# Mutating a nanobody against a Sphingomonas CdiI domain protein

Target, a CdiI immunity protein domain-containing protein from Sphingomonas: MTHSLTSTEQVLGGYLHQDWPGEFSTVDAAVAAMINAEPRSLREAAVSEIDALLARETDEARLRTILTDEAGCYYNPASEGSSYRDWLSGLVVRLAR

Starting nanobody (VHH): QVQLVESGGGLVQAGGSLRLSCAASRSDVNIRLMGWYRQAPGKQRELVADILDTGITYYADSVKGRFTIARDNAKNTAYLQMNSLKPEDTAVYYCNAIDETNPEEELWGQGTQVTVSS

Predicted structure:
């Protein structure tokens, strides 16, 4: 099965997996670990994928389903009062840096 | 040797507006990310707004709804429209950019003072 979030899955799925709170104390710690471990080329590919996702999806419930099912991301930004759109926009900026 | 040229700061009454501009000195390079940080006296520098070459934007919670960032990719120029200004927005505003060919070395502008009087 080909999906549009292959690189995004590689940068998120191993860090924000289903049991991520047992490995990382905060989502920011998980993202920092990923940035330190993953090459820039992979992170930039993920930026491109997330940019395209945000351009085509406006529904928060769809974003939640897609991030969980296609990217293996089990962090839900609503747990900290944020939306997927806002969190992904900040993530993209952080990955592009 | 890409440099950032900033303009547009100044003194304004609370509730007023200002528009900051930031232009890369060369238009023949790809600037992937442009944005502004700000630093008030005694505070740490904080991100205000960012914009990618694709148009994706990010805003700090403190400015969301009041500030708008835009860019003209042909001119490698970003604009920050600051509306409904508050005394708390008083700071030096620094343009920041990432050149795609040298992403490890961030570019910084000289800083522009914005002062909002009550």
């Amino acid at each position: 099965m080909t999906h549009s979030l292959t690189s995004t899955e590689q940068v998120l799925g191993g860090y924000l997996h289903q049991d991520w709170p047992g490995e990382f104390s905060t989502v920011d710690a998980a993202v920092a670990a990923m940035i330190n471990a993953e090459p820039r080329s992979l992170r930039e590919a993920a930026v491109s994928e997330i940019d395209a996702l945000l351009a085509r999806e406006t529904d928060e419930a769809r974003l939640r389903t897609i991030l969980t099912d296609e990217a293996g991301c089990y962090y839900n930004p609503a747990s900290e009062g944020s939306s997927y759109r806002d969190w992904l926009s900040g993530l993209v900026v952080r990955l592009a840096r | 040797q890409v440099q950032l040229v900033e303009s547009g700061g100044g003194l304004v009454q609370a509730g007023g507006s200002l528009r900051l501009s930031c232009a890369a000195s060369r238009s023949d390079v790809n600037i992937r990310l442009m944005g502004w940080y700000r630093q008030a006296p005694g505070k740490q520098r904080e991100l205000v707004a960012d914009i990618l070459d694709t148009g994706i934007t990010y805003y700090a919670d403190s400015v969301k709804g009041r500030f708008t960032i835009a860019r003209d990719n042909a001119k490698n120029t970003a604009y920050l429209q600051m509306n409904s200004l508050k005394p708390e927005d008083t700071a030096v505003y620094y343009c920041n950019a990432i050149d795609e060919t040298n992403p490890e070395e961030e570019l910084w502008g000289q800083g522009t003072q914005v002062t909002v009087s009550s």

The site was mostly helical, with hydrophobic target residues such as Val92 and Val93, acidic Glu44 and Asp51, and basic Arg40 and Arg97, the last in a loop. Residues are numbered sequentially along each chain, not by an antibody scheme.

All structures and binding effects described here were predicted by computation, and none was measured. Each step was made from, and compared with, the best design so far, called the parent.

## Step 1: L52D and P103Q

L52D in CDR2 with P103Q in CDR3 was predicted to weaken binding. The binder's Leu52 had rested against target Val92, and its Pro103 against target Arg40. The variant could not be placed reliably, so its contacts were unknown. A carboxylate beside valine may have been costly, though the glutamine could also have contributed.

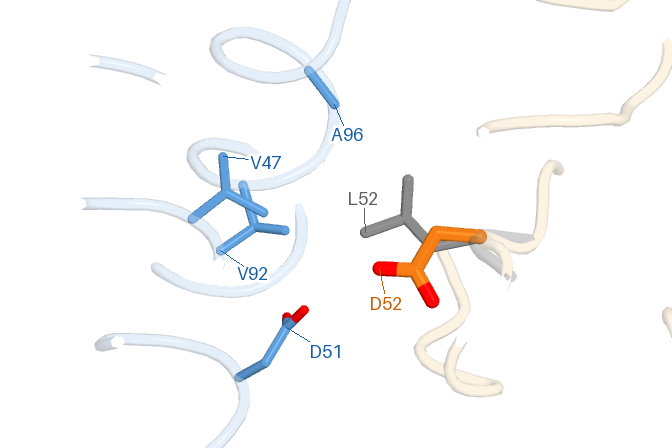
L52D overlaid on the parent's pose near target Asp51, Val92 and Ala96, with the old side chain gray, the new one orange and target residues blue. Throughout, dashed lines are the polar contacts of just the one model drawn; some don't hold up in repeat predictions, and the text doesn't count them.

## Step 2: I98Y and P103L

Two CDR3 mutations, I98Y and P103L, together lowered predicted binding. In the parent, Ile98 lay against target Arg97 and Pro103 against target Arg40. No dependable pose emerged. Both replacements added bulk, and leucine also removed proline's restraint on the backbone.

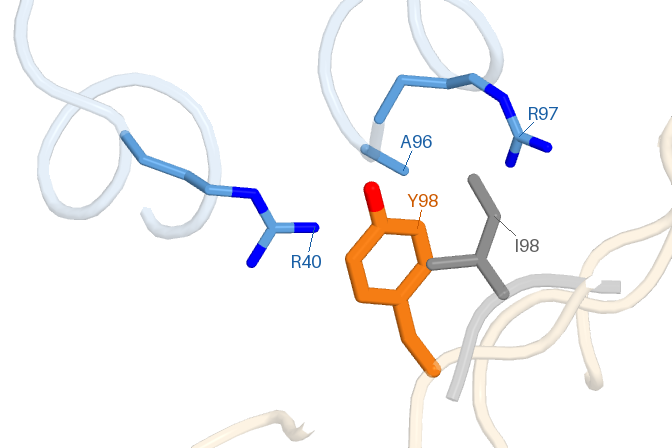
I98Y with target Arg40, Ala96 and Arg97.

## Step 3: R32Y, P103Q and E106D

Binding was predicted to weaken with R32Y, P103Q and E106D. The binder's CDR1 Arg32 had only grazed target Glu44, Val47 and Ala96, while Pro103 met target Arg40 and Glu106 formed a salt bridge with target Arg97. With the variant's placement uncertain, no single mutation could be blamed.

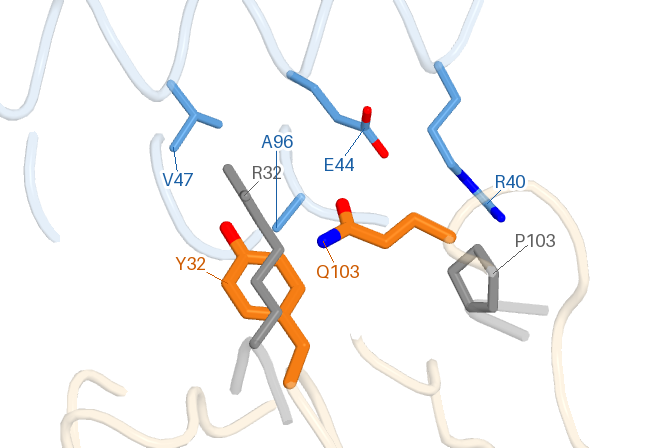
R32Y and P103Q with target Arg40, Glu44, Val47 and Ala96.

## Step 4: L33W

On its own, L33W in CDR1 was predicted to weaken binding. The binder's Leu33 had sat against target Arg97, and the tryptophan variant gave no trustworthy pose. An indole can stack with arginine, but here it was probably too large for the space leucine filled.

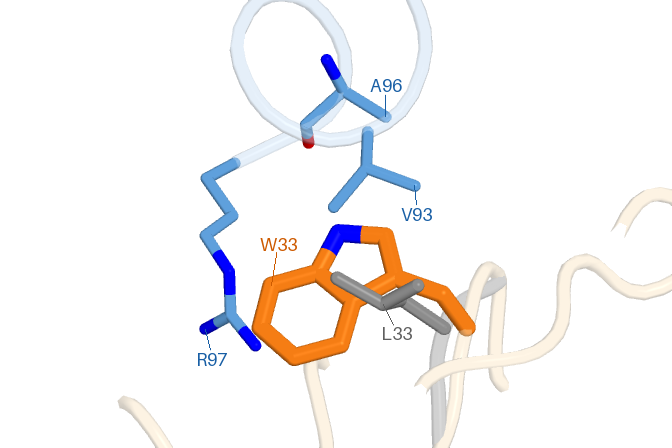
L33W overlaid on the parent's pose beside target Val93, Ala96 and Arg97.

## Step 5: Y58W

Y58W in CDR2 was predicted to strengthen binding, and this variant became the parent. Tyr58 had lain against target Gly90, whereas Trp58 rested on target Val93. The binder's Leu52 also reached Val93, and its framework Leu47 met target Arg97. Binder Ile56 lost contact with target Asp51, and binder Lys64 lost its salt bridge to target Asp86. Better coverage of the hydrophobic helix face plausibly outweighed those losses.

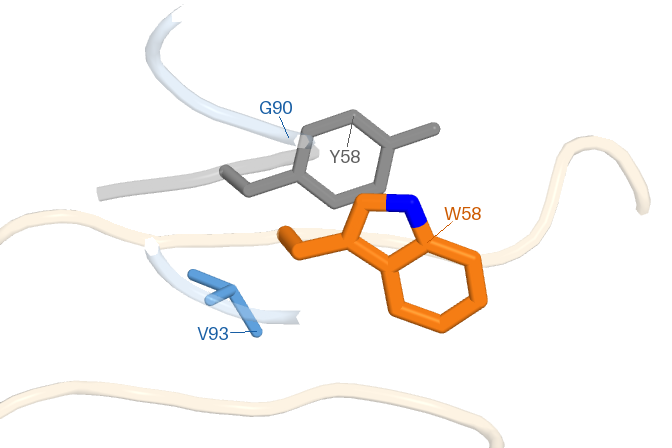
Y58W with target Gly90 and Val93.

## Step 6: L52F, N96G and I98F

Combining L52F, N96G and I98F was predicted to weaken binding sharply. The parent's Leu52 covered target Val92 and Val93, while its Asn96 hydrogen-bonded to target Arg97 and its Ile98 leaned on that arginine. The variant had no reliable pose. The phenyl rings may have crowded the interface, or glycine may have loosened the base of CDR3.

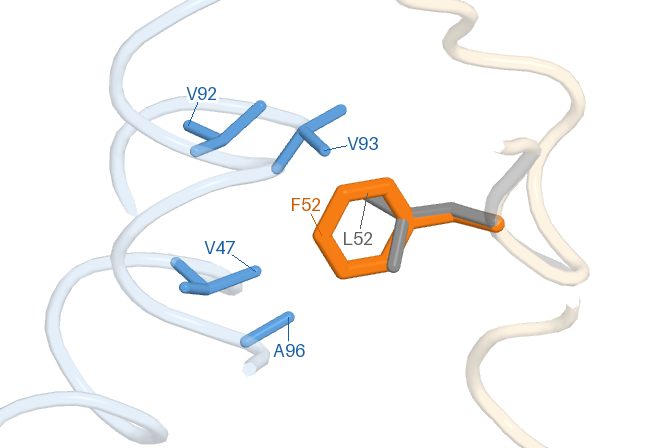
L52F overlaid on the parent's pose near target Val47, Val92, Val93 and Ala96.

## Step 7: D50P

D50P in CDR2 left predicted binding essentially unchanged, and the parent was kept. Proline preserved Asp50's contact with target Val93 but not its salt bridge to target Arg97. The binder's Leu52 and Trp58 came away from Val93 and its Leu47 from Arg97, while Ile56 regained target Asp51. These losses did not explain the neutral result, which suggested that the salt bridge was dispensable in this parent.

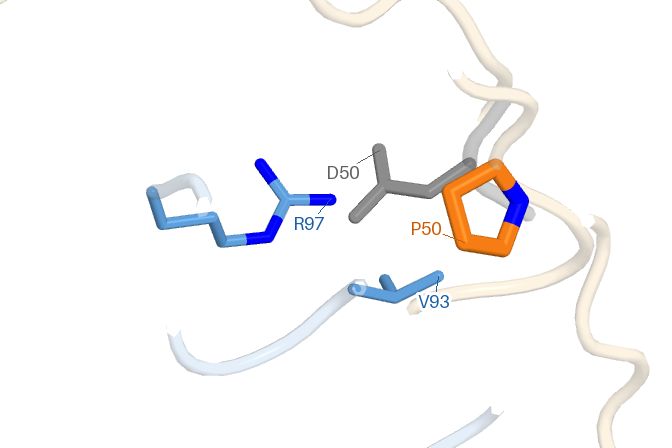
D50P with target Val93 and Arg97.

## Step 8: L33Y and T57L

A large drop in predicted binding followed L33Y and T57L. Binder Leu33 had contacted target Arg97, and Thr57 in CDR2 had just brushed target Val93. The new complex was too uncertain to interpret. An aromatic ring at position 33 may again have been too bulky, although T57L was not tested separately.

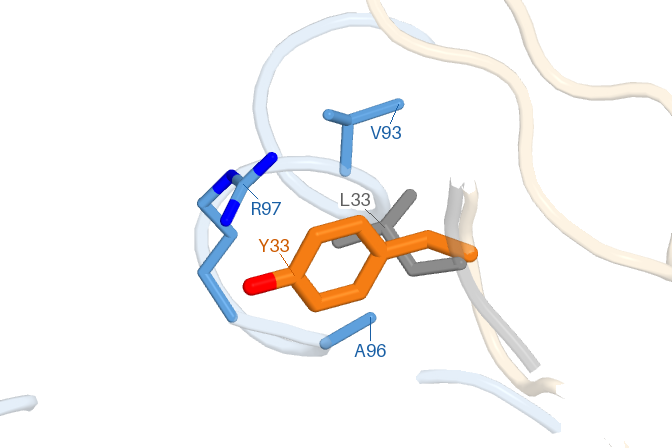
L33Y overlaid on the parent's pose beside target Val93, Ala96 and Arg97.

## Step 9: I56S and N96Y

I56S with N96Y was predicted to strengthen binding greatly, and both were carried forward. In CDR2, Ile56 had pressed against target Ser89, whereas Ser56 only skimmed target Asp51, Ser89, Val92 and Val93. Tyr96 replaced Asn96's hydrogen bond to target Arg97 with a glancing contact. The binder's Leu52 gained target Ala96, while its framework Tyr37 lost its hydrogen bond and packing with Arg97. These mostly lighter contacts did not account for the gain, and neither mutation could be credited alone.

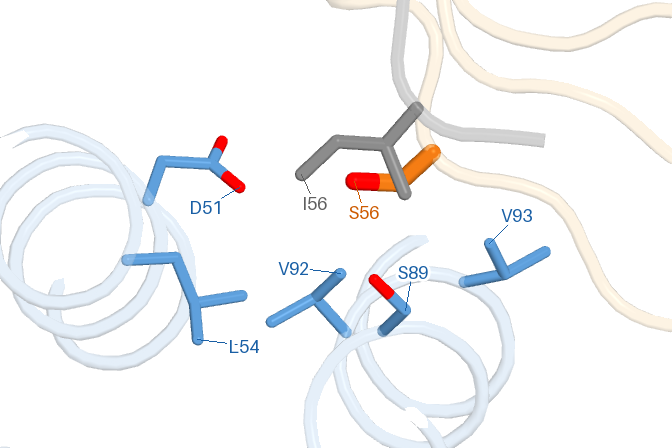
I56S with target Asp51, Leu54, Ser89, Val92 and Val93.

## Step 10: L52W and I98Q

Predicted binding fell steeply with L52W and I98Q. The binder's Leu52 had nestled among target Val92, Val93 and Ala96, and its Ile98 had touched target Arg97. No convincing pose was found. Position 52 had now fared poorly as aspartate, phenylalanine and tryptophan, suggesting a snug aliphatic fit, though each came with other mutations.

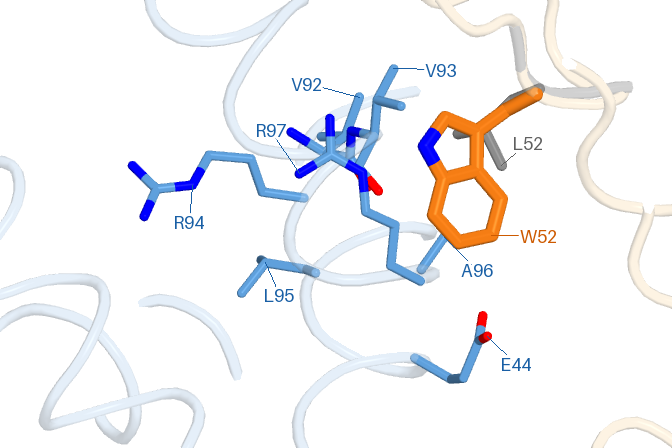
L52W overlaid on the parent's pose near target Val92, Val93, Ala96 and Arg97.

## Step 11: L33E, Y96W and E104Q

Together, L33E, Y96W and E104Q were predicted to weaken binding severely. The parent's Leu33 lay against target Arg97, its Tyr96 grazed that residue, and its Glu104 formed a salt bridge with target Arg40. The variant's pose was unresolved. Glutamine removed the charge for that bridge, and glutamate at 33, though opposite in charge to Arg97, may have been a poor substitute for leucine's nonpolar surface.

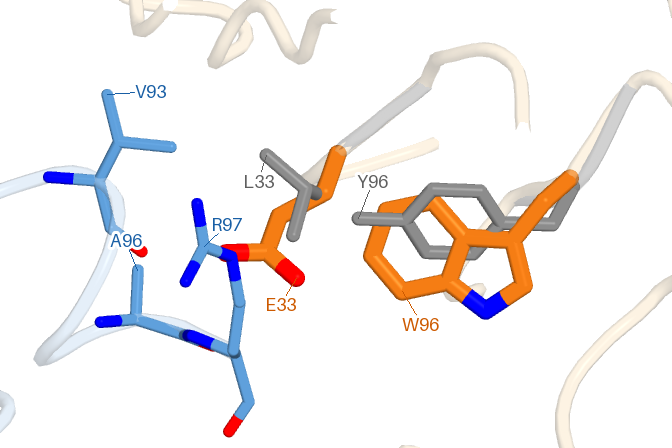
L33E and Y96W overlaid on the parent's pose near target Val93, Ala96 and Arg97.

## Step 12: S56R, I98K and D99P

S56R, I98K and D99P were predicted to strengthen binding, giving a new parent. Where serine had made only faint contacts, Arg56 formed a salt bridge with target Asp51, hydrogen-bonded to target Ser89 and lay along Ser89, Leu54 and Val92. Arginine's long stem and charged tip seemed well matched to this mixed patch.

Binder position 98 exchanged contact with target Arg97 for a potentially repulsive approach to target Arg40, and position 99 had no lasting target contact before or after. The binder's Asp61 also came near the like-charged target Asp28. Arg56 was the likeliest source of the gain, but this step did not isolate it.

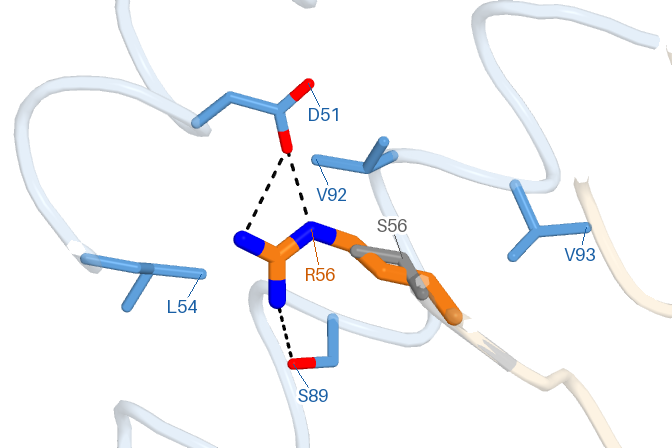
S56R with target Asp51, Leu54, Ser89, Val92 and Val93.

## Step 13: E106D

E106D made no appreciable difference to predicted binding and was not adopted. The binder's Glu106 had by now lost its early salt bridge, and neither it nor aspartate held a steady target contact, which probably explained the tolerance. Elsewhere, binder Trp58 reached target Arg97, and binder Asp61 moved away from target Asp28.

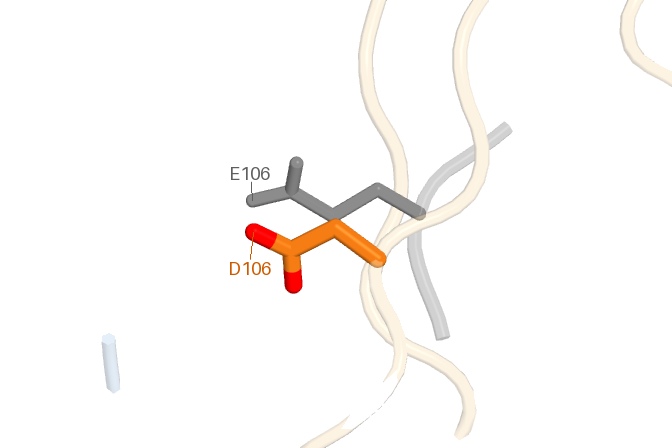
E106D, with no target residue near enough to be drawn.

## Step 14: R56Y, T57I and K98V

The combination of R56Y, T57I and K98V was predicted to weaken binding markedly. Tyr56 still lay against target Leu54, Ser89 and Val92, but offered target Asp51 a hydrogen bond and packing instead of a salt bridge, and made no hydrogen bond to Ser89. Ile57, like threonine, only skimmed the target, and Val98 had no steady contact.

Both like-charge approaches disappeared, and binder Arg32 gained a hydrogen bond to the backbone of target Ala96. The decline despite these changes pointed, tentatively, to the loss of Arg56.

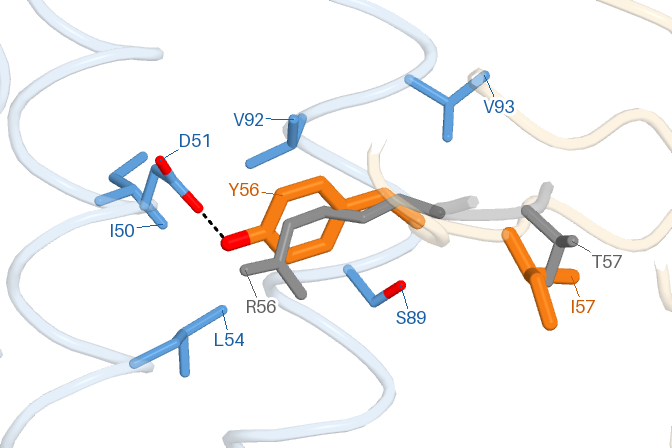
R56Y and T57I with target Asp51, Leu54, Ser89, Val92 and Val93.

## Step 15: R56V

R56V alone caused a large loss of predicted binding. Valine touched target Ser89 and Val93, but gave up the Asp51 salt bridge, the Ser89 hydrogen bond and the contacts with Leu54 and Val92. Binder Trp58 traded target Arg94 for Arg97. This step isolated position 56 and suggested that arginine's reach and charge mattered in this parent.

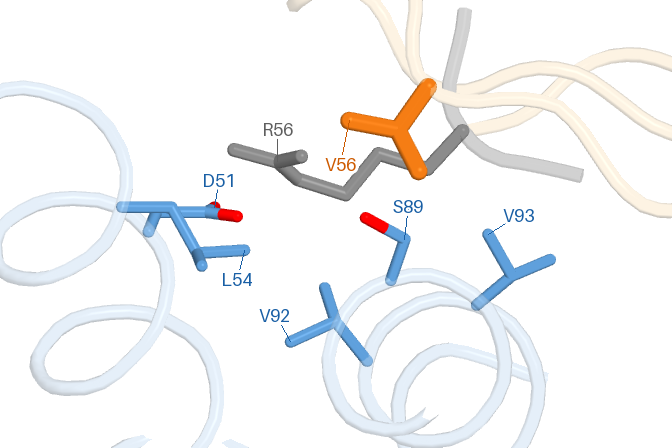
R56V with target Asp51, Leu54, Ser89, Val92 and Val93.

## Step 16: R32G

R32G was predicted to weaken binding substantially. The binder's Arg32, peripheral at the start, formed a salt bridge with target Glu44 in this parent, and glycine made no lasting contact. Losing that ion pair was the simplest explanation, although glycine may also have made CDR1 more flexible.

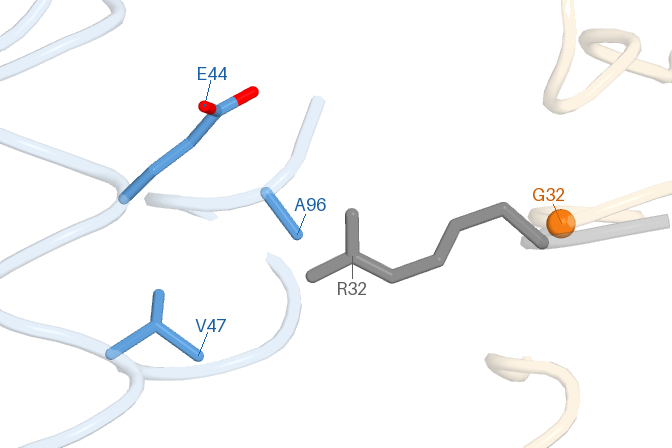
R32G with target Glu44, Val47 and Ala96.

## Step 17: W58S and P103E

With W58S and P103E, predicted binding was much weaker. Trp58 had spanned target Gly90, Val93 and Arg94, whereas serine kept only Val93 and added a hydrogen bond to target Arg97. Glu103 merely grazed target Arg40, forming no salt bridge where proline had fitted closely.

The binder's Leu52 lost target Ala96 and its Arg56 lost target Val92. New contacts from binder Leu33, Thr54 and Asn102 apparently did not compensate. Removing the indole was a plausible cause, but P103E may have shared the cost.

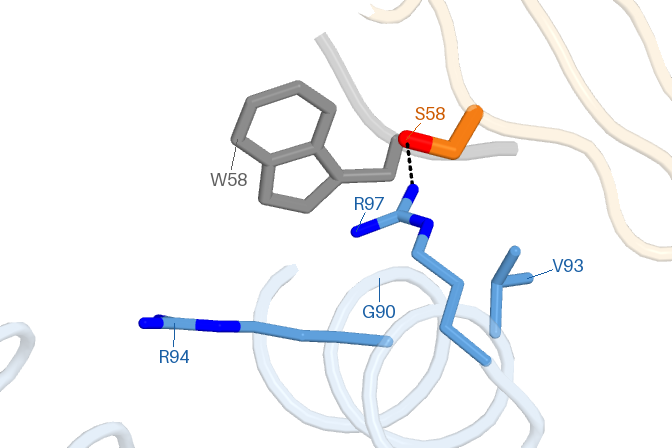
W58S with target Gly90, Val93, Arg94 and Arg97.

## The resulting design

The best design came from step 12. It differed from the start by I56R, Y58W, N96Y, I98K and D99P, had a confidently modelled interface, and was predicted to bind far more strongly.

Final sequence: QVQLVESGGGLVQAGGSLRLSCAASRSDVNIRLMGWYRQAPGKQRELVADILDTGRTWYADSVKGRFTIARDNAKNTAYLQMNSLKPEDTAVYYCYAKPETNPEEELWGQGTQVTVSS

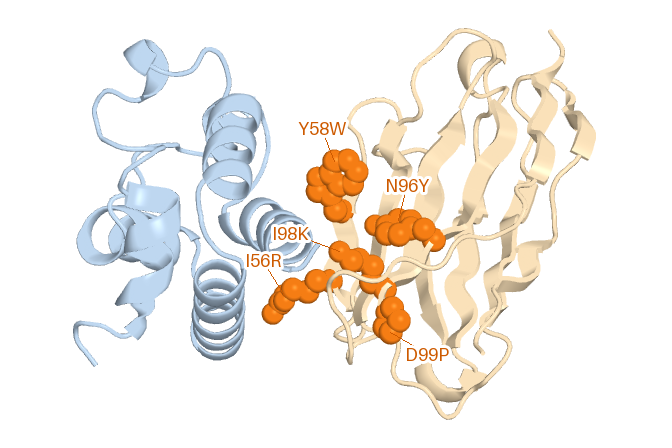
The final complex, with the target pale blue, the binder pale orange and the side chains that differ from the start as orange spheres.

## What this target wants from a binder

The predictions favored nonpolar coverage of the target helix around Val93, with positive charges reaching the nearby acids. Single mutations supported binder Trp58 over target Gly90, Val93 and Arg94, binder Arg56 paired with target Asp51, and binder Arg32 paired with target Glu44. They also favored leucine over tryptophan at binder position 33, beside target Arg97.

Evidence from combined mutations, which was less direct, favored keeping binder Leu52 against target Val92, Val93 and Ala96, and binder Pro103 and Glu104 against target Arg40. Binder Asp50 formed a salt bridge with target Arg97 but was replaceable in an earlier parent, and position 106 tolerated a shorter acid.

The predictions argued against aromatic or acidic side chains at binder positions 33 and 52, and against giving up either arginine or shrinking Trp58. Like-charge approaches to target Asp28 and Arg40 remained in the best design, and no variant that relieved them was predicted to bind better.